# Side-chain swaps in a minibinder against a cupin barrel protein

The starting design is a 66-residue helical minibinder that rests its second and third helices and its C-terminal loop against the target, a Cupin 2 conserved barrel domain-containing protein from Eurotiomycetes.

Target sequence: MSTEKYEISTRAECEKLVKDWGFSHVFTWTDSSNAHYPPHSHNGMTTHLIRRGSLTITYPEDNVKLHNGEIKKETFGVGDRIDVPAGKLHEVWIGPEGCEYVIGE

Starting design: STERRARYYERRLARMPRSDPAYDRIRDHLAQFYDEREYLRAQGYSEAEVEAALAHFMSHMEAPPV

Computed backbone of the complex, before any changes:
């Protein structure tokens, strides 16, 4: 869980913030309630700034290597920044209110 | 063009069984593509700027954005 929460304002201001962090491609995505993304990865590092709702993420490789096979899940909400390293396998569940987040790539 | 890509996904959805595991994702992502286009146009971007932003958006049609 991030110890810092960002102030969430308009979509345009949140997109500017993510651009100011140094990401070249910034856009906003909204997922429907309880959407599920099975384990997958992306070629590059990505960031996600949550503007509405929540999501829960787990890292299957960490669960095996660092947690003795125990599935460790972490839930993030409004104001949280979530960074996923390039190539890192992750699985995601979207919260019951859906989730809107600004993506930086 | 992103319009040609969007029409491709519309045709694909029309032929997909509802039981296909990708059906709901593609339908939801296509709907969001059209919403994004409307938003960008409402912000006053040129059609060239809208096209560039949507091309990146479109890359997530078949892959999870997060």
């Amino acid at each position: 869980m991030s110890t810092e929460k960002y102030e969430i304002s308009t979509r345009a201001e949140c997109e500017k913030l993510v651009k100011d962090w140094g990401f070249s491609h910034v856009f906003t995505w909204t997922d429907s309630s309880n959407a599920h993304y099975p384990p997958h990865s992306h070629n590059g590092m990505t960031t996600h700034l949550i503007r509405r709702g929540s999501l829960t993420i787990t890292y299957p490789e960490d669960n095996v290597k660092l947690h003795n096979g125990e599935i460790k899940k972490e839930t993030f909400g409004v104001g949280d920044r979530i960074d996923v390293p390039a190539g890192k396998l992750h699985e995601v569940w979207i919260g019951p209110e859906g989730c809107e987040y600004v993506i930086g790539e | 063009s992103t319009e040609r890509r969007a029409r491709y996904y519309e045709r694909r959805l029309a032929r997909m069984p509802r039981s296909d595991p990708a059906y709901d994702r593609i339908r939801d992502h296509l709907a969001q593509f059209y919403d994004e286009r409307e938003y960008l146009r409402a912000q006053g971007y040129s059609e060239a700027e809208v096209e560039a932003a949507l091309a990146h958006f479109m890359s997530h049609m078949e892959a999870p954005p997060v």

All structures and binding effects described here are computed, not measured.

On binder helix 2, His29 and Gln32 lie against target Trp29, while Glu36 and Tyr39 meet target Arg11. On helix 3, His56, Phe57 and His60 cover target Phe27 and its neighbours. The binder's tail, Pro64 to Val66, gathers around target Tyr37. Each variant is made from, and compared with, the best design so far, called the incumbent.

1. Phenylalanine in place of binder Met61 is worth a look, because it is predicted to improve binding. The methionine, on helix 3, has no lasting contact with the target, whereas phenylalanine reaches target Trp29. The pairing of aromatic rings probably outweighs binder Gln32's loss of contact with that tryptophan. This variant becomes the incumbent.

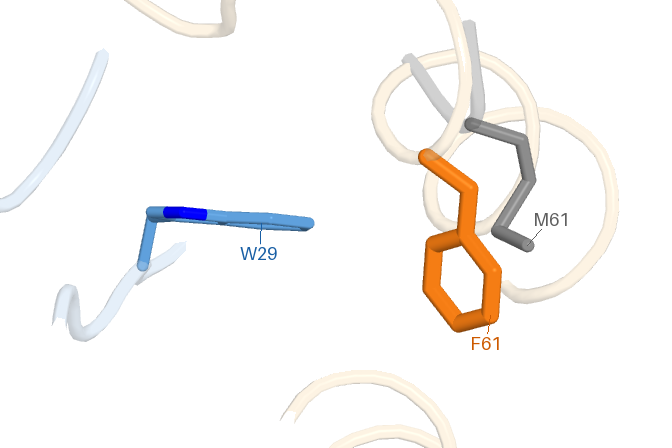
Phenylalanine (orange) in place of binder Met61 (gray), with target Trp29 (blue). Dashes in these pictures mark polar contacts in a single prediction; the text follows the consensus of the predictions, so the two can differ.

2. As for lysine in place of Phe61, the binder ends up with far worse predicted binding. Lysine finds no steady partner, and binder His60 also leaves target Trp29, although Gln32 returns to it. A flexible, charged chain seems a poor substitute for the ring. Phe61 stays.

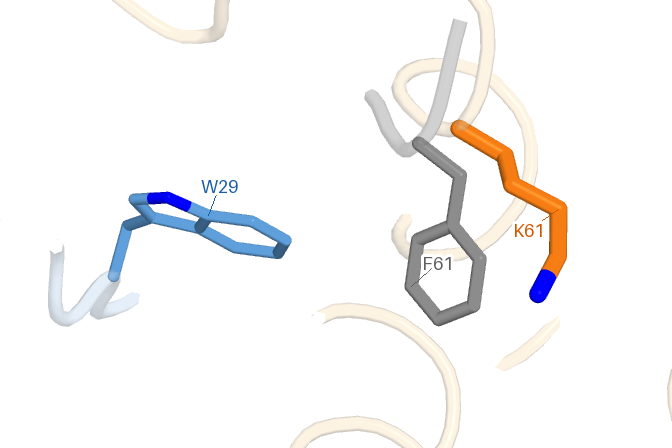
Lysine in place of binder Phe61, with target Trp29.

3. For predicted binding, glutamine in place of binder Tyr39 is very harmful. The tyrosine on helix 2 lies against target Arg11, which glutamine only grazes. An aromatic face probably suits arginine's flat, charged group, and a contact gained between binder Phe57 and target Phe27 does not compensate. The incumbent stands.

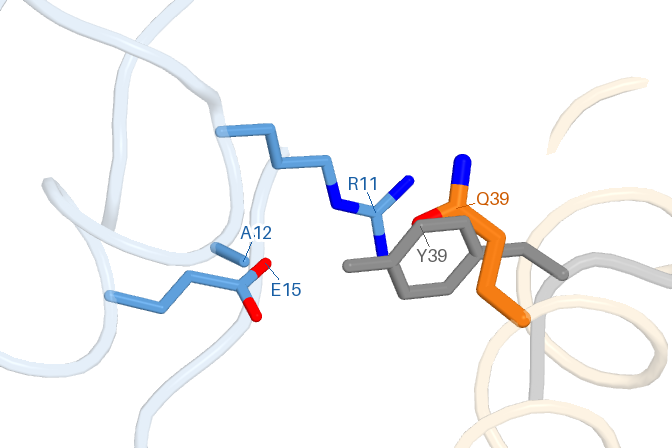
Glutamine in place of binder Tyr39, with target Arg11, Ala12 and Glu15.

4. Swapping in aspartate in place of binder Pro65 is expected to leave a much weaker binder. Proline sits against target Trp29 and Tyr37. Aspartate keeps Trp29, hydrogen-bonds to it and reaches target Ile103, but gives up Tyr37. Placing a charge among these largely nonpolar groups probably costs more than the bond returns. Pro65 stays.

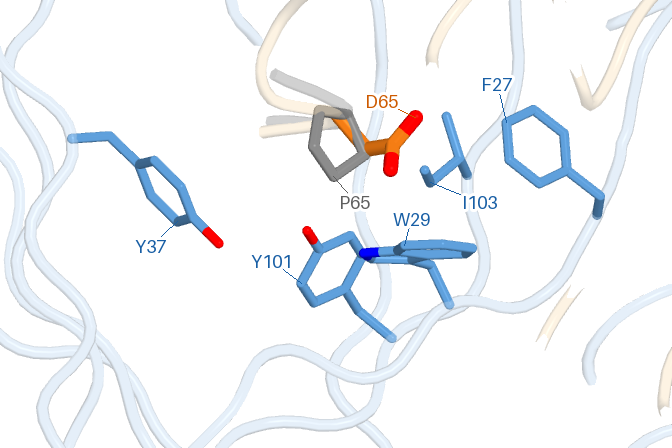
Aspartate in place of binder Pro65, with target Trp29, Tyr37 and Ile103.

5. Glutamine in place of binder Asp28 is worth a look, because it leaves predicted binding about the same. Either side chain hydrogen-bonds from helix 2 to target Ser32, which suggests that this contact needs no negative charge. The incumbent keeps Asp28.

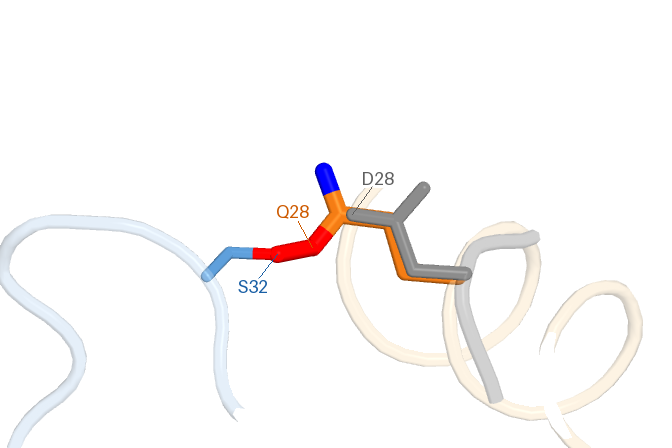
Glutamine in place of binder Asp28, with target Ser32.

6. As for tyrosine in place of Glu36, the binder is predicted to bind worse. Glutamate's salt bridge to target Arg11 gives way to a hydrogen bond with target Glu15 and contact with Phe27. Binder Asp35 takes up Arg11, and binder Tyr39 also engages Glu15. The original charge pair appears more valuable than this rearrangement, and Glu36 remains.

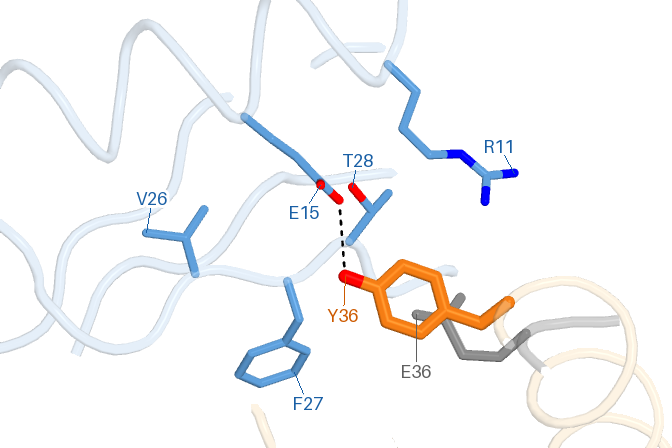
Tyrosine in place of binder Glu36, with target Arg11, Glu15 and Phe27.

7. For predicted binding, asparagine in place of binder His29 is beneficial. Both residues touch target Trp29, but with asparagine present, binder Gln32 regains its own contact with that ring. The smaller side chain may give its helix 2 neighbour room to settle. This variant becomes the incumbent.

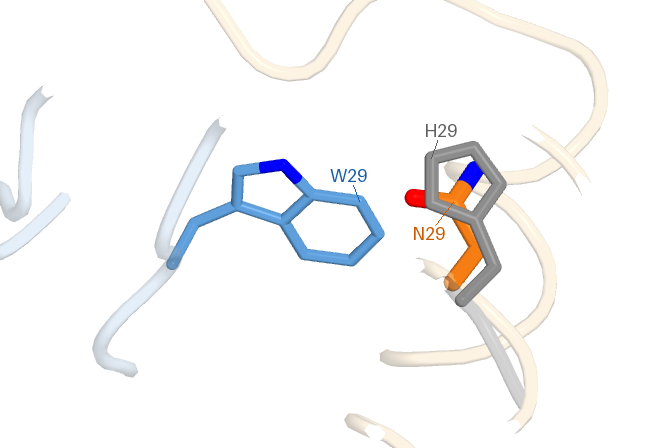
Asparagine in place of binder His29, with target Trp29.

8. Swapping in serine in place of binder Thr2 and leucine in place of Ser59 is expected to leave a stronger binder. Neither position, on helices 1 and 3 respectively, holds a target contact before or after, although binder Pro65 now reaches target Tyr101. The effect may be indirect and cannot be assigned to either swap alone. Both pass into the incumbent.

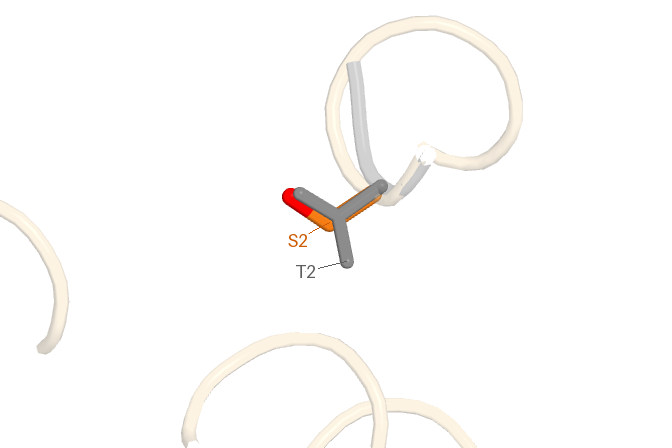
Serine in place of binder Thr2, with no target residue near enough to draw.

9. Isoleucine in place of binder Pro64 is worth a look, because it greatly impairs modelled binding. Isoleucine meets target Tyr37 and His40 as proline does, but neighbouring binder Pro65 loses target Tyr37 and Tyr101. Proline's ring restricts the backbone, so it probably helps position the next residue. Pro64 stays.

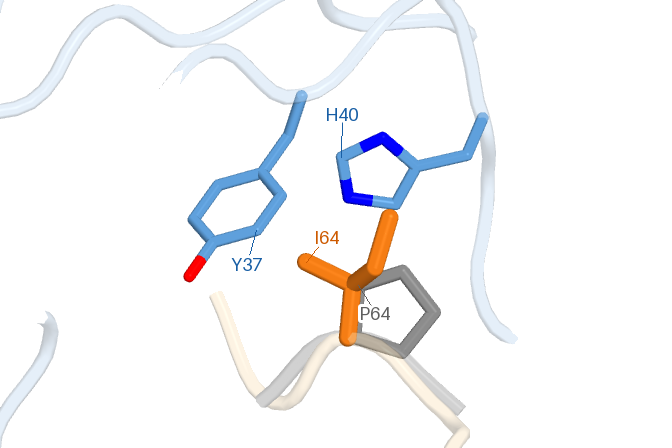
Isoleucine in place of binder Pro64, with target Tyr37 and His40.

10. As for methionine in place of Gln32, the binder ends up with worse predicted binding. Methionine preserves the packing against target Trp29 and Thr30 but has no amide to hydrogen-bond with the Thr30 backbone. That missing bond is the likely cause. The incumbent stands.

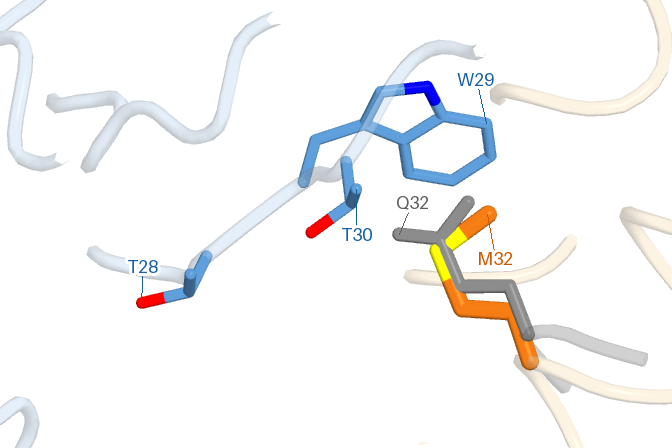
Methionine in place of binder Gln32, with target Thr28, Trp29 and Thr30.

11. For computed binding, valine in place of binder Pro65 is harmful. Valine keeps target Trp29 and Tyr101 and adds Phe27 and Ile103, yet loses Tyr37, as aspartate does. Nonpolar character alone seems insufficient, and proline's shape or its contact with Tyr37 may matter too. Pro65 is retained.

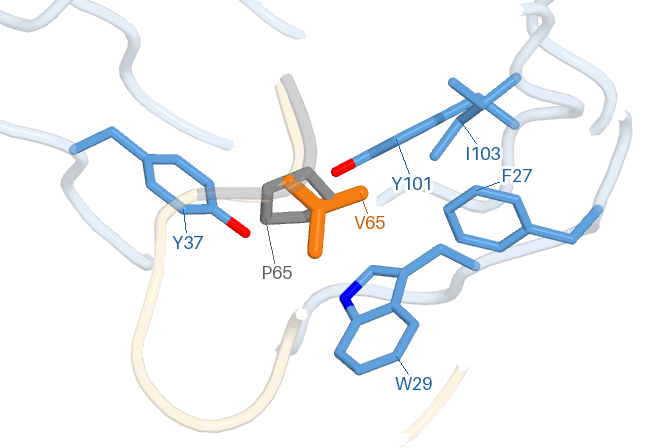
Valine in place of binder Pro65, with target Phe27, Trp29, Tyr37, Tyr101 and Ile103.

12. Swapping in tyrosine in place of binder Phe57 is predicted to leave a weaker binder. Either ring reaches from helix 3 to target Trp29, but with tyrosine, binder Gln32 slips off that tryptophan. The added hydroxyl may disturb a closely fitted cluster. Phe57 stays.

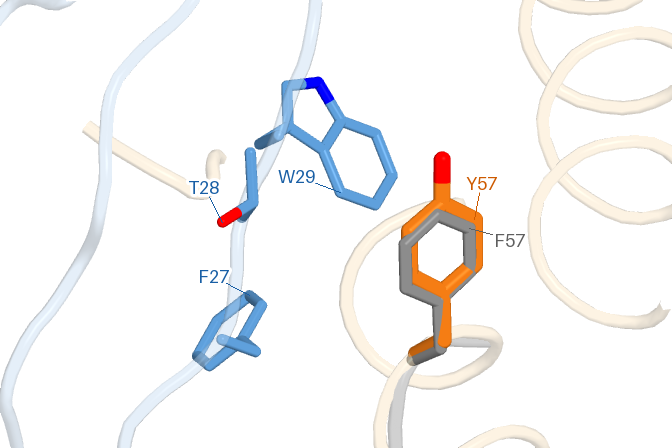
Tyrosine in place of binder Phe57, with target Phe27, Thr28 and Trp29.

13. Glutamate in place of binder Tyr39, with glutamine in place of His56, is worth a look, because the pair severely impairs predicted binding. Glu39 fails to hold target Arg11 despite its complementary charge. Gln56, on helix 3, keeps target His25 but loses Phe27 and the hydrogen bond to Glu105. Binder Pro65 also leaves target Tyr101. Variant 3 suggests that removing Tyr39 contributes, but the two effects are not separated here. Neither swap is kept.

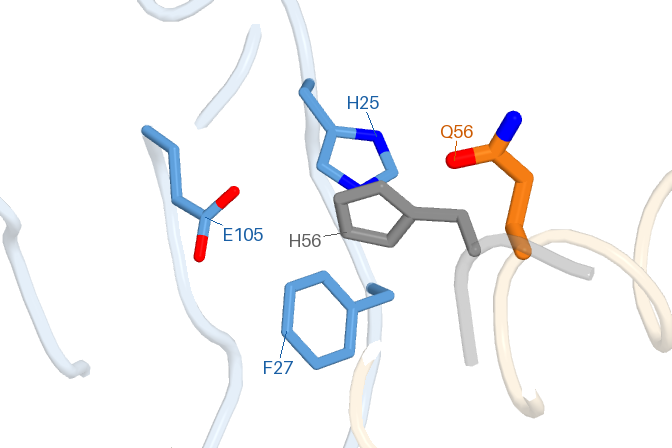
Glutamine in place of binder His56, with target His25, Phe27 and Glu105.

14. As for tyrosine in place of Val66, the binder is expected to bind far worse. The terminal valine nestles among target Tyr37, His48, Val92 and Tyr101. Tyrosine loses Tyr37, though its backbone adds hydrogen bonds to target His42 and His90. Binder Pro65 meanwhile trades target Tyr37 for Phe27 and Ile103, suggesting that the bulky ring displaces the tail. Val66 remains.

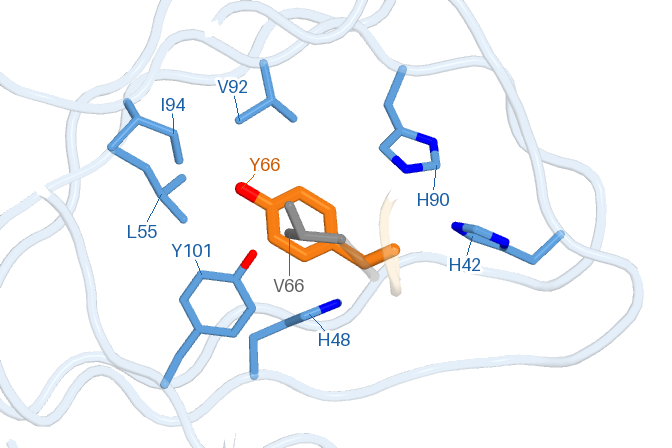
Tyrosine in place of binder Val66, with target His42, His48, His90, Val92 and Tyr101.

15. For predicted binding, arginine in place of binder Asn29 is very harmful. Arginine still touches target Trp29 and adds a salt bridge to Asp31 and a hydrogen bond to Tyr37. However, binder Gln32 loses target Trp29, and binder Pro65 loses target Tyr101. As with histidine here, a larger side chain may crowd its neighbours. Asn29 stays.

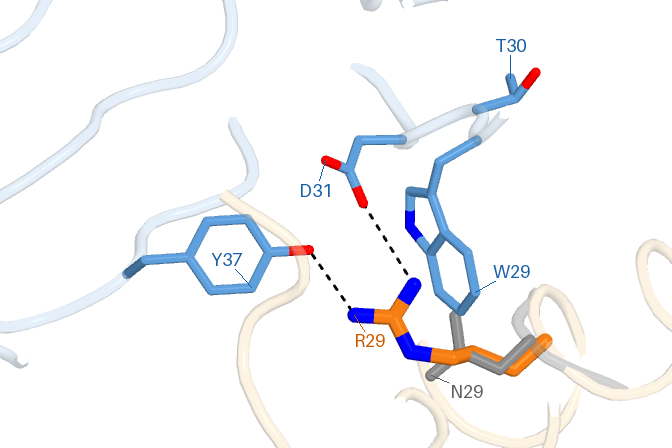
Arginine in place of binder Asn29, with target Trp29, Asp31 and Tyr37.

16. Swapping in leucine in place of binder Asp28 and histidine in place of Gln32 is predicted to leave a much weaker binder. Helix 2 forfeits hydrogen bonds to target Ser32 and the Thr30 backbone, and binder positions 29 and 32 both leave target Trp29. Farther away, binder His60 and Pro65 lose target Glu105 and Tyr101 respectively. Either swap could contribute to this loosening, and neither is kept.

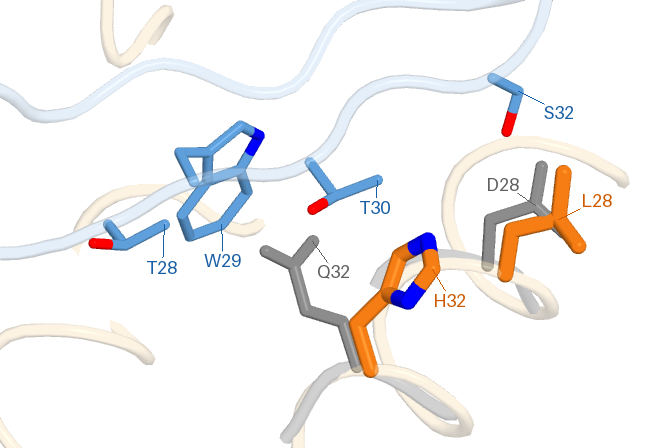
Leucine in place of binder Asp28 and histidine in place of Gln32, with target Trp29, Thr30 and Ser32.

The best design overall is variant 8, which carries Ser2, Asn29, Leu59 and Phe61. Its predicted binding is far better than that of the starting design, and its interface is modelled with confidence.

Final design: SSERRARYYERRLARMPRSDPAYDRIRDNLAQFYDEREYLRAQGYSEAEVEAALAHFMLHFEAPPV

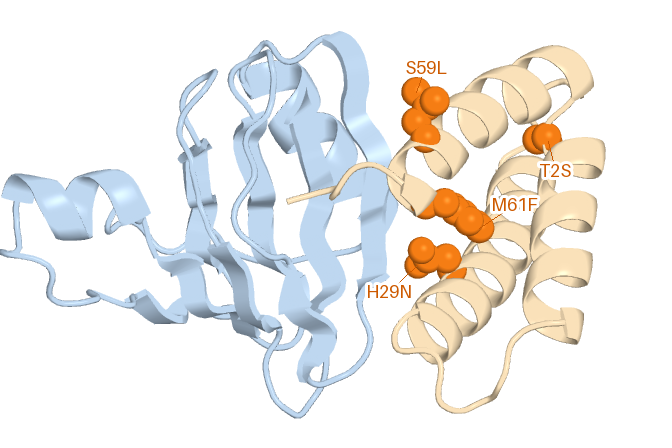
The final complex, with the target pale blue, the binder pale orange and side chains that differ from the start as orange spheres.

The predictions favor a binder that encloses target Trp29, using phenylalanines at 57 and 61, a compact asparagine at 29, and a glutamine at 32 that also hydrogen-bonds to the target backbone. Target Arg11 is best served by a negative charge at binder position 36 and a tyrosine ring at 39. Binder His56 and His60 cover target Phe27 and bond to Glu105, although neither is varied alone. The tail fares best with rigid prolines at 64 and 65 and a small, branched valine at 66, all touching target Tyr37. Binder position 28 accepts either aspartate or glutamine.

The predictions disfavor lysine at 61, aspartate at 65, added bulk at 29, 57 or 66, and the loss of Tyr39 or either tail proline. New hydrogen bonds and salt bridges appear to be a poor trade when they cost these existing contacts.